Mutating a nanobody against a bacterial YEATS domain-containing protein

The starting design is a 124-residue nanobody that meets its target, a bacterial YEATS domain-containing protein, with all three CDR loops. Every structure and binding outcome here comes from computed models of the complex, and none has been measured.

Target sequence: MNLRLRNAWKYTGDDLWDWRVFLEDDGTGDLDEVEWVEYLLHPTFPQPRRIRKDRDSQFSLSTRGWGVFLIRAFAHTRDGEKIKLQHQLHLSYDPEEGETD

Starting nanobody: QVQLVESGGGLVQAGGSLRLSCAASRRASEFAAVAWFRQAPGKEREFVAKIAALGDRTTYGDSVKGRFTISRDNAEYLVYLQMDSLKPEDTAVYYCAARGGPPGPGGSEEYQYWGQGTQVTVSS

Predicted complex (target, then binder):
């Protein structure tokens, strides 16, 4: 199964970013086999376990912050598999580097 | 509990240098930014310099640009302000401040944590 996490961000000034993390299948269609995603954020977030079920948004989680950390997630497939995923959150001050799709 | 303690202030002649230190009870990278402010008698508090956790990005107030340098040590418990080419107009109480908690949603745009201040006096 070809699944990975990516992130996009927008710098909003004062060393703060809006950012989102989402699931990607690189065109294989494997996203259609995912039922829901659980994200495990840094322990300092309120409710650091976040559940996303919206396939149309690629199971996107949007939030706001300033620090970077290793995002962990589990993709739960329709056939009952639990796929472990990791992604190093990337943020930048460069306005030309924003969204990476 | 977050504690910030400034040191290194004193009396110096114009053209001289001082190095201020801010000792933090937490690593500087656990804040969105650590900054120096100053307040002279009868004046409003003025931003001097900050260092952000991400990329160690530094920012300076216009009145100190090119003369002051903010940095932090490898262990990240100390933030320094190197002040060169000091002028009598730099005379003030200098405060260390920190904003934002650990990385998480809704990081504050205001500085929540402040030291007690250290006096810098630049004589003519």
């Amino acid at each position: 199964m070809n699944l990975r996490l990516r992130n996009a961000w927008k710098y909003t000034g004062d060393d703060l970013w809006d950012w989102r993390v989402f699931l990607e299948d690189d065109g294989t269609g494997d996203l259609d086999e995912v039922e829901w995603v659980e994200y495990l954020l840094h322990p300092t977030f309120p409710q650091p376990r976040r559940i996303r079920k919206d396939r149309d948004s690629q199971f996107s989680l949007s939030t706001r912050g300033w620090g970077v950390f290793l995002i962990r997630a589990f993709a739960h497939t329709r056939d009952g598999e639990k796929i472990k995923l990791q992604h190093q959150l990337h943020l930048s001050y460069d306005p030309e580097e924003g969204e990476t799709d | 509990q977050v504690q910030l303690v400034e040191s290194g202030g004193g009396l110096v002649q114009a053209g001289g240098s001082l190095r201020l230190s801010c000792a933090a009870s937490r690593r500087a990278s656990e804040f969105a930014a650590v900054a120096w402010f100053r307040q002279a008698p009868g004046k409003e508090r003025e931003f001097v310099a900050k260092i952000a956790a991400l990329g160690d990005r530094t920012t300076y107030g216009d009145s100190v640009k090119g003369r002051f340098t903010i940095s932090r040590d490898n262990a990240e418990y100390l933030v320094y302000l190197q002040m060169d080419s000091l002028k009598p107009e730099d005379t003030a109480v200098y405060y260390c401040a920190a904003r934002g908690g650990p990385p998480g949603p809704g990081g504050s745009e205001e500085y929540q944590y402040w030291g007690q201040g250290t006096q810098v006096t630049v004589s003519s």

Numbering runs sequentially along each chain rather than following an antibody scheme. In the nanobody's CDR2, Leu54 sits in a hydrophobic patch formed by target Trp17, Val68, Leu91 and Tyr93, with Arg57 also against Tyr93. Nanobody Ala32 and Ala53 flank target Trp66, while Lys50 and Arg99 form salt bridges with target Asp15. A CDR3 stretch rich in glycine and proline lies along target His42, Thr44, Phe45 and Trp66.

Each step mutates the best design so far, the incumbent, and is compared with it. Mutated residues always belong to the nanobody, and their contact partners to the target.

1. Arg57Val and Arg99Pro. Arg57 in CDR2 rests against Tyr93, while Arg99 in CDR3 pairs with Asp15 and hydrogen-bonds to the Asp14 backbone. The variant is predicted to bind far more loosely than the incumbent. No reliable pose emerges. Removing two positive charges near an acidic loop is a plausible cause, and proline may also distort CDR3.

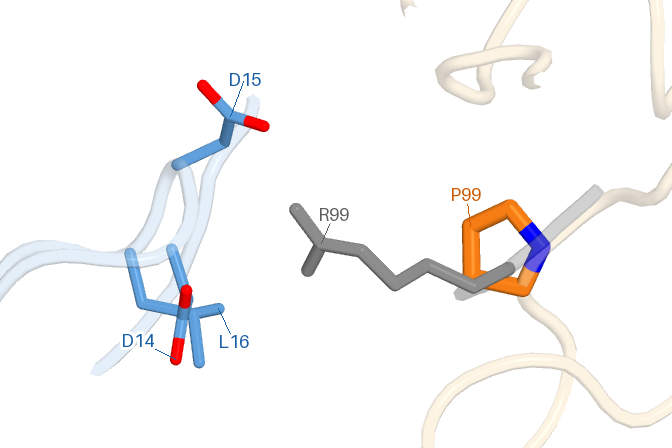
Arg99Pro laid onto the earlier pose near Asp14, Asp15 and Leu16, with the old side chain gray, the new one orange and target residues blue. Only one of the repeated predictions is pictured each time, with dashes for its possible hydrogen bonds; a bond that most other predictions lack is treated as absent in the text.

2. Gly104Ile and Pro105Tyr, both in CDR3. Gly104 grazes Thr44, Phe45 and the Arg64 to Trp66 stretch, and Pro105 lies against Phe45 and Pro46. Predicted binding worsens. The model cannot place this variant with confidence. Glycine and proline have unusual backbone preferences, so replacing both may change the loop's shape.

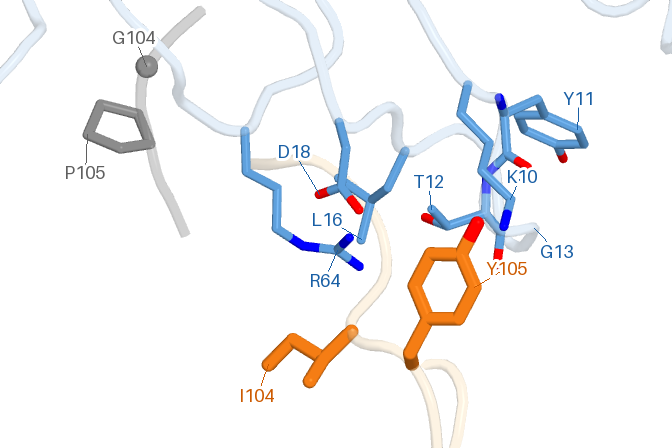
Pro105Tyr and Gly104Ile laid onto the earlier pose, with target residues including Tyr11, Leu16 and Arg64.

3. Phe31Ile and Ala52Leu. Phe31 in CDR1 only brushes Trp66, and Ala52 in CDR2 sits against Asp15. The computed call is greatly weakened binding, with no dependable pose. Leucine may crowd the aspartate, or Phe31 may be needed to support CDR1.

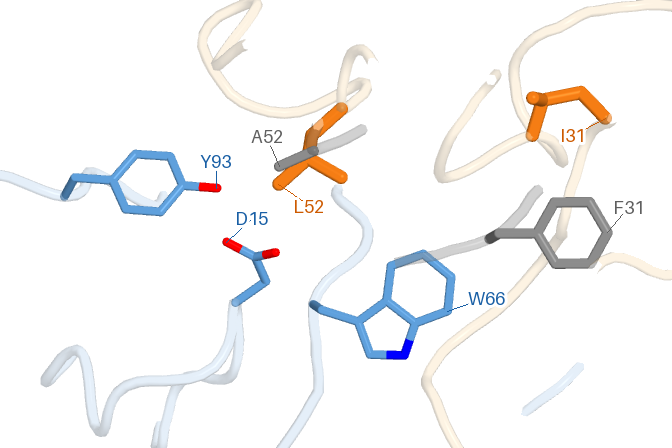
Ala52Leu and Phe31Ile with target Asp15, Trp66 and Tyr93.

4. Asp56Asn and Arg57Lys, both in CDR2. Asp56 has no consistent partner, and Arg57 leans on Tyr93. This variant is predicted to bind more tightly and becomes the incumbent. Asn56 still has no regular contact and Lys57 still meets Tyr93, so the contacts do not explain the gain. Dropping a negative charge might suit a site that includes Asp14 and Asp15.

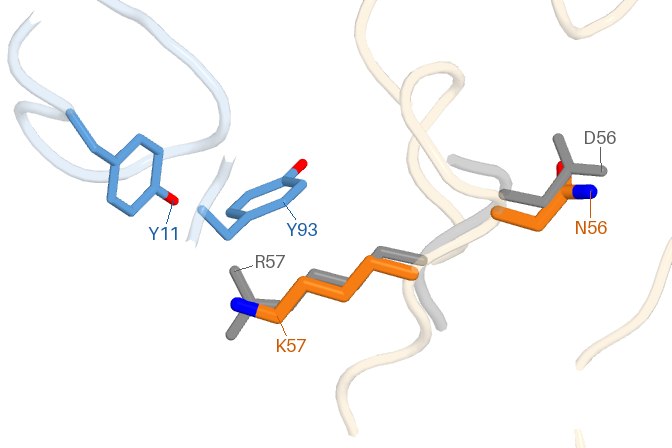
Arg57Lys and Asp56Asn with target Tyr11 and Tyr93.

5. Gly101Ile and Pro105Leu, in CDR3. The Gly101 backbone hydrogen-bonds to Trp66, and Pro105 covers Phe45 and Pro46. Modelled binding gets worse. Ile101 merely skims Trp66, and Leu105 just reaches Thr44. The larger side chains seem to spoil the loop's close fit, costing both the hydrogen bond and the proline's packing.

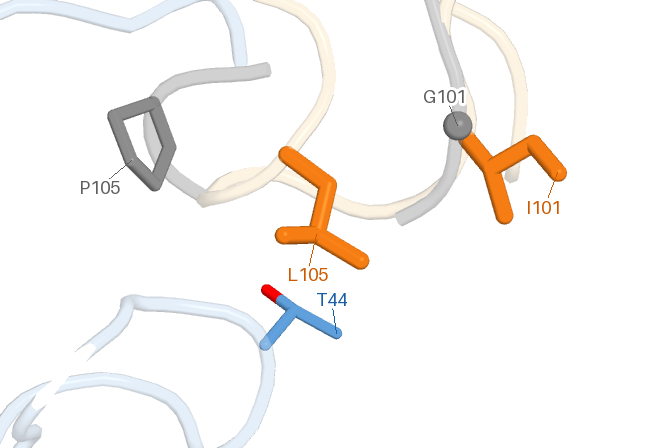
Pro105Leu and Gly101Ile near target Thr44, with the old binder laid onto the new pose.

6. Ser29Ala and Ala33Gly, in CDR1. Ser29 has slight contact with Trp66, and Ala33 with Asp15. The prediction is much weaker binding than the incumbent's, and the pose is uncertain. Such faint contacts hardly account for that, though glycine could loosen the base of CDR1.

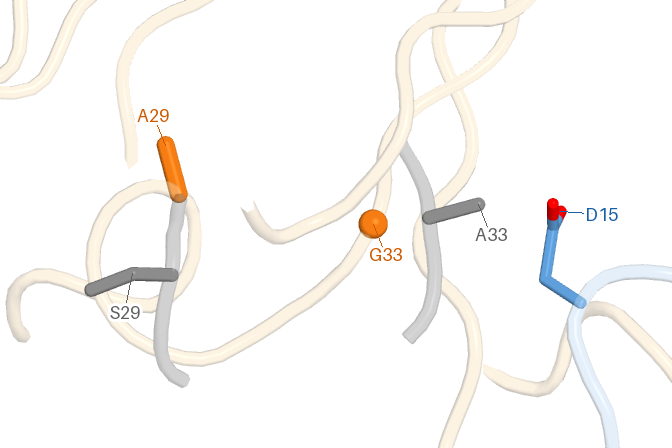
Ala33Gly and Ser29Ala laid onto the earlier pose near target Asp15.

7. Phe31Gly and Leu54Ala. Phe31 lies at the edge of Trp66, while Leu54 fills the patch of Trp17, Val68, Leu91 and Tyr93. The variant is expected to bind far more loosely. It finds no convincing placement. Alanine is probably too short for the patch, but Phe31 is also lost, as in step 3, so either mutation could be responsible.

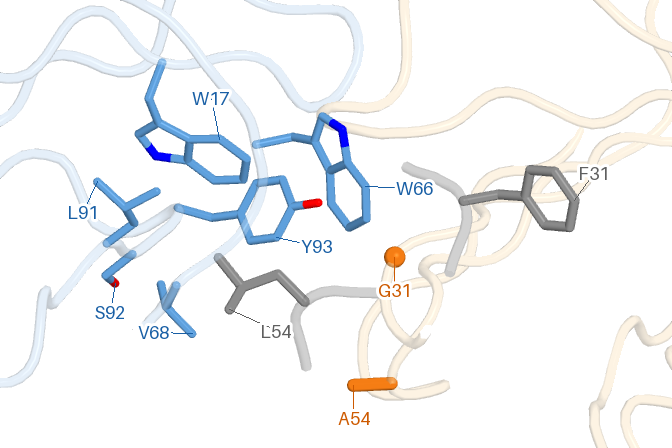
Leu54Ala and Phe31Gly laid onto the earlier pose, with target Trp17, Trp66, Val68, Leu91 and Tyr93.

8. Pro102Ile and Pro103Leu, in CDR3. Pro102 touches Thr44, and Pro103 nestles against His42, Trp66 and Gly67. Predicted binding holds about level, so the incumbent stays. Neither new residue keeps a stable contact, and the Gly101 hydrogen bond to Trp66 disappears. The contacts leave this tolerance unexplained, but the two prolines appear dispensable in this pose.

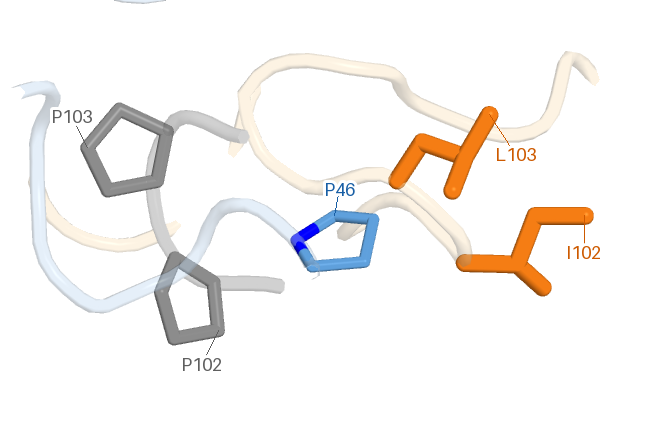
Pro103Leu and Pro102Ile near target Pro46, with the old binder laid onto the new pose.

9. Lys50Arg and Glu109Asp. Lys50 in CDR2 forms a salt bridge with Asp15, and Glu109 in CDR3 lies against the like-charged Asp14. The computed call is sharply weakened binding, with no trustworthy pose. Both mutations preserve charge, which suggests that side-chain length and shape matter at one or both positions.

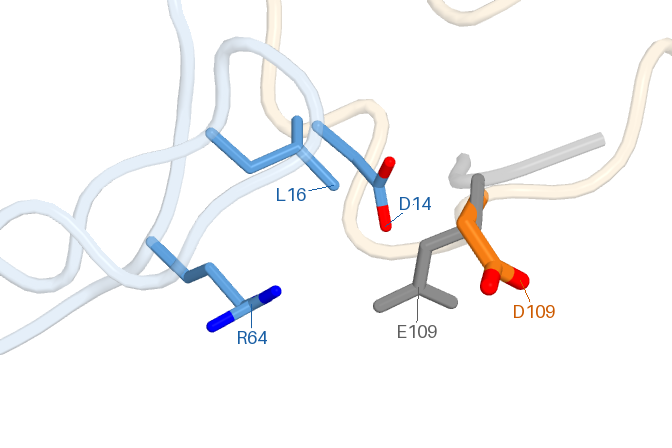
Glu109Asp with target Asp14, Leu16 and Arg64.

10. Leu54Met and Gly104Phe. Leu54 occupies the hydrophobic patch, and the Gly104 backbone hydrogen-bonds to Thr44 in the incumbent. Binding is predicted to be on par, and neither mutation is kept. Met54 retains all four partners and adds Trp66, while Phe104 meets Phe45, Gly67 and Phe69. However, Gly101 loses its bond to Trp66, and Pro103 leaves His42 and Gly67. The gains and losses may roughly cancel.

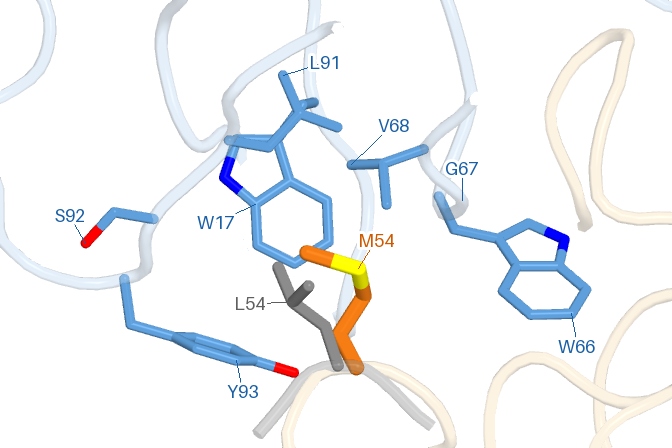
Leu54Met with target Trp17, Trp66, Val68, Leu91 and Tyr93.

11. Ala32Phe and Pro103Val. Ala32 in CDR1 sits against Trp66, and Pro103 against His42, Trp66 and Gly67. Modelled binding worsens. The pose shifts, putting Phe32 on Gly67 and Val103 on Thr44 and Phe45. The Leu54 backbone gains a hydrogen bond to Tyr93, Lys57 gains one to Tyr11, and Arg99 moves onto Trp66. Ala53 leaves Trp66, and Arg99 loses its bonds to Asp14 and Asp15. The added bulk may force a poorer overall fit.

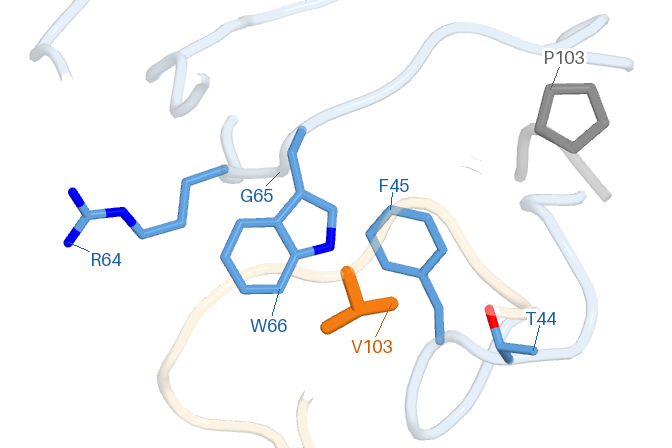
Pro103Val with target Thr44, Phe45 and Trp66, the old binder laid onto the new pose.

12. Gly101Val and Gly104Leu. These CDR3 glycines make backbone hydrogen bonds to Trp66 and Thr44, respectively. The prediction is weaker binding than the incumbent's, with no settled pose. Since position 104 accepted phenylalanine in step 10, branching at 101 is the more suggestive cause, although it is not isolated.

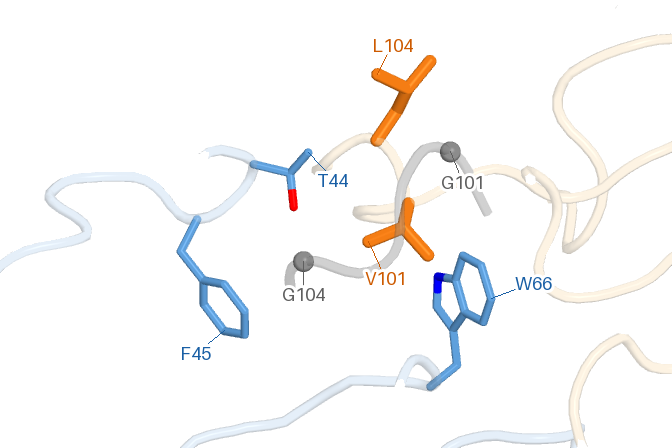
Gly101Val and Gly104Leu laid onto the earlier pose, with target Thr44, Phe45 and Trp66.

13. Ala32Gln and Pro103Gly. Again, Ala32 contacts Trp66, and Pro103 contacts His42, Trp66 and Gly67. The variant is predicted to bind more tightly and becomes the incumbent. The pose shifts: Gln32 only grazes Gly67 and Val68, the Gly103 backbone hydrogen-bonds to Thr44, Pro102 settles against His42 and Phase45's ring, and Arg99 lies on Trp66. The Ala53 contact with Trp66 goes, as do the hydrogen bonds from Arg99 to Asp14 and Gly101 to Trp66. Glycine's flexibility may let the loop seat Pro102 more snugly.

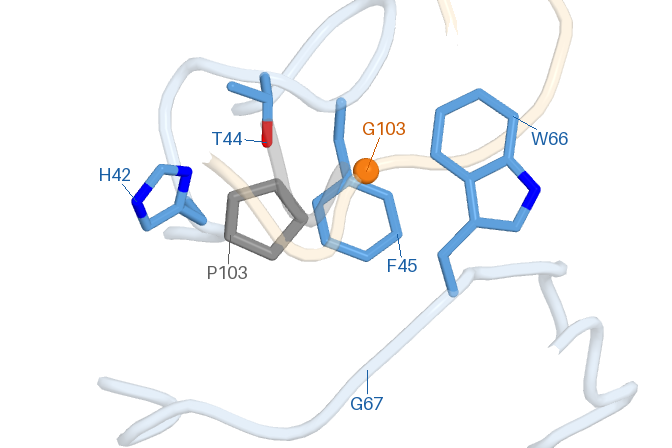
Pro103Gly with target His42, Thr44, Phe45, Trp66 and Gly67.

14. Gly101Tyr and Gly103Tyr. Gly101 now lightly contacts His42, Thr44 and Trp66, and Gly103 holds the backbone bond to Thr44. Predicted binding falls steeply. The model offers no reliable arrangement, plausibly because two aromatic rings cannot fit where the backbone runs so close to the target.

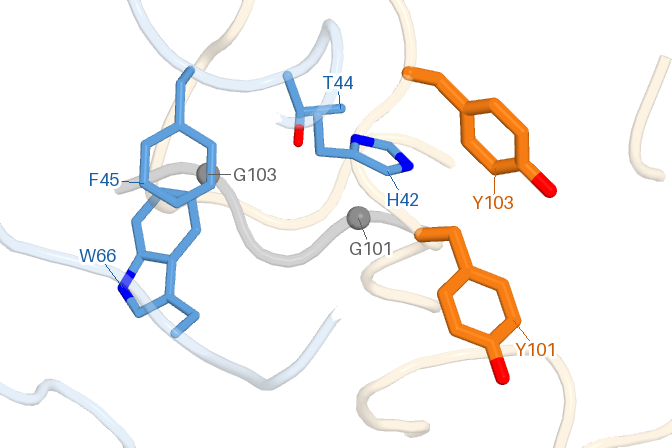
Gly103Tyr and Gly101Tyr laid onto the earlier pose, with target His42, Thr44, Phe45 and Trp66.

15. Gln32Ala and Lys57Arg, both restoring starting residues. Gln32 skims Gly67 and Val68, and Lys57 rests on Tyr93. The computed call is improved binding, making this the incumbent. Ala32 brushes Trp66 and Arg57 stays on Tyr93. The Leu54 backbone gains a hydrogen bond to Tyr93, while Arg99 loses its salt bridge with Asp15. Alanine may leave CDR2 room to settle, or arginine may cover the ring better. Either way, neither Gln32 nor Lys57 is needed to stay ahead of the earlier designs.

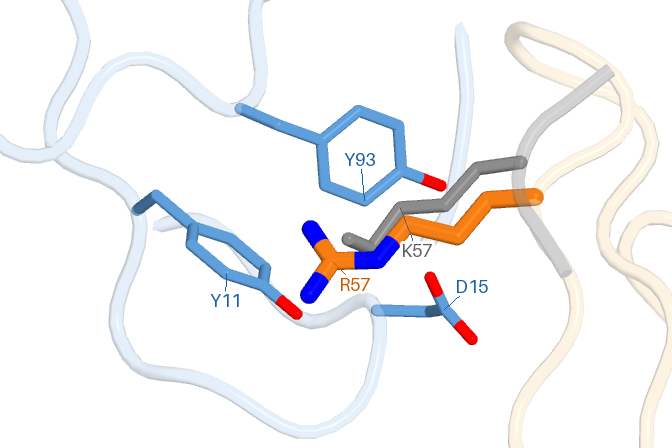
Lys57Arg with target Tyr11, Asp15 and Tyr93.

16. Arg99Lys and Gly101Lys, in CDR3. Arg99 lies against Trp66, and Gly101 is in light contact with Thr44 and Trp66. The variant is expected to bind far more loosely, and its pose is unresolved. Lysine lacks arginine's flat guanidinium group, which suits an aromatic ring, and a long side chain at 101 may crowd the loop.

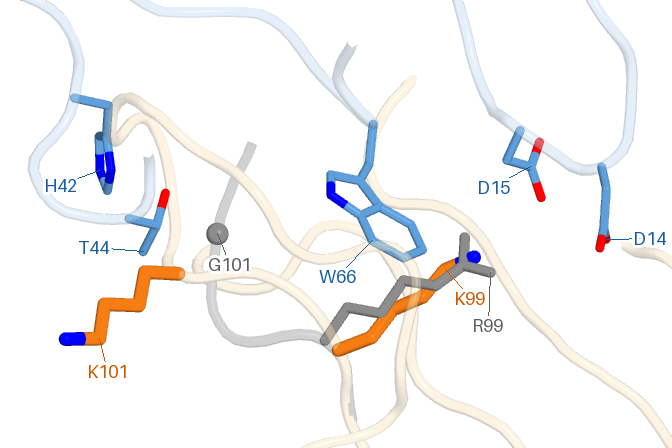
Arg99Lys and Gly101Lys laid onto the earlier pose, with target Asp14, Asp15, His42, Thr44 and Trp66.

17. Arg57Ser and Arg99Tyr. These arginines rest on Tyr93 and Trp66, respectively. Modelled binding worsens greatly, with no credible placement. As in step 1, both positive charges go together. The loss could reflect poorer ring contacts or less attraction to the acidic loop.

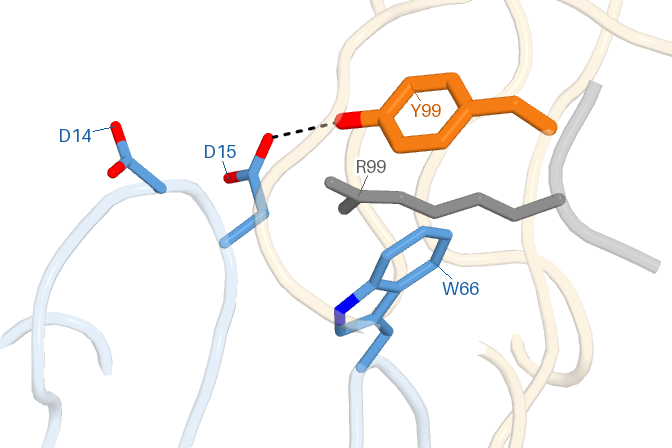
Arg99Tyr with target Asp14, Asp15 and Trp66.

18. Leu54Ile and Gly107Trp. Leu54 fills the hydrophobic patch and bonds to Tyr93 through its backbone, while Gly107 in CDR3 has no lasting contact. The prediction is greatly weakened binding. Ile54 keeps the four partners and adds Gly67 but lacks the hydrogen bond, and Trp107 scarcely reaches Trp66. Isoleucine's branch near the backbone may disturb that bond, or tryptophan may reshape CDR3.

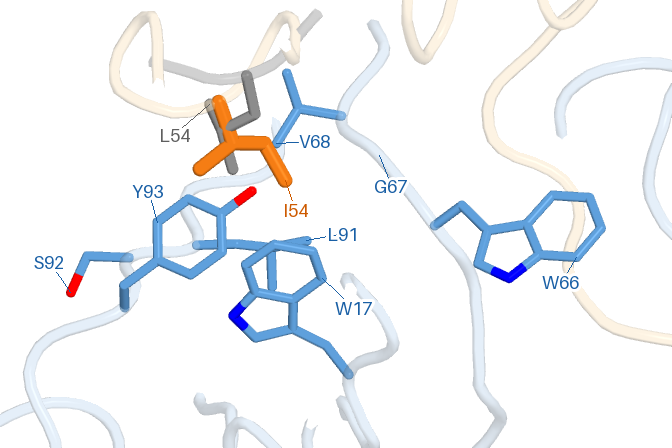
Leu54Ile with target Trp17, Trp66, Gly67, Val68, Leu91 and Tyr93.

The best design overall comes from step 15 and differs from the start only by Asp56Asn and Pro103Gly. It is predicted to bind far better than the start, with moderate confidence in the modelled interface.

Final nanobody: QVQLVESGGGLVQAGGSLRLSCAASRRASEFAAVAWFRQAPGKEREFVAKIAALGNRTTYGDSVKGRFTISRDNAEYLVYLQMDSLKPEDTAVYYCAARGGPGGPGGSEEYQYWGQGTQVTVSS

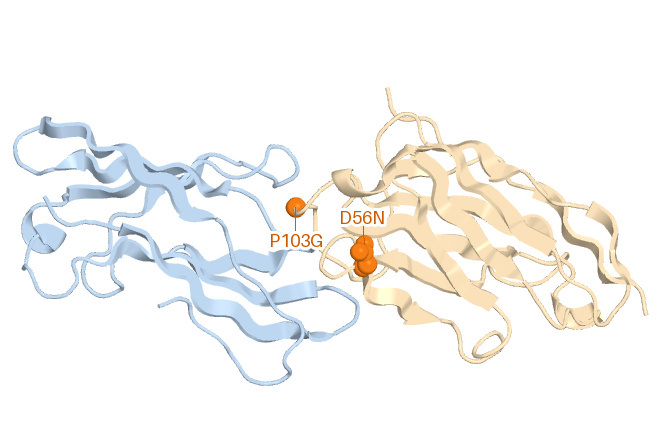
The final complex, with the target pale blue, the nanobody pale orange and side chains that differ from the start shown as orange spheres.

The predictions favor a hydrophobic anchor at nanobody position 54, set against target Trp17, Val68, Leu91 and Tyr93. Leucine is the best supported choice, and methionine appears tolerated. Beside it, nanobody Arg57 covers target Tyr93, and the neutral Asn56 is retained without a steady contact. Nanobody Lys50 supplies the positive charge for target Asp14 and Asp15, while nanobody Arg99 and Glu110 lie against target Trp66.

In CDR3, the models favor a compact loop that binds partly through its backbone. Nanobody Pro102 sits against target His42, Phe45, Gly67 and Phe69 and makes a backbone hydrogen bond with Trp66. Nanobody Gly103 bonds through its backbone to target Thr44 and Trp66.

The predictions argue against adding a side chain at nanobody Gly101, replacing Phe31, Arg99 or Pro105, and shrinking Leu54. Even the charge-preserving swaps at 50 and 109 fare badly together. Because every step changes two residues, these cautions are firmer for the tested pairs than for any single position.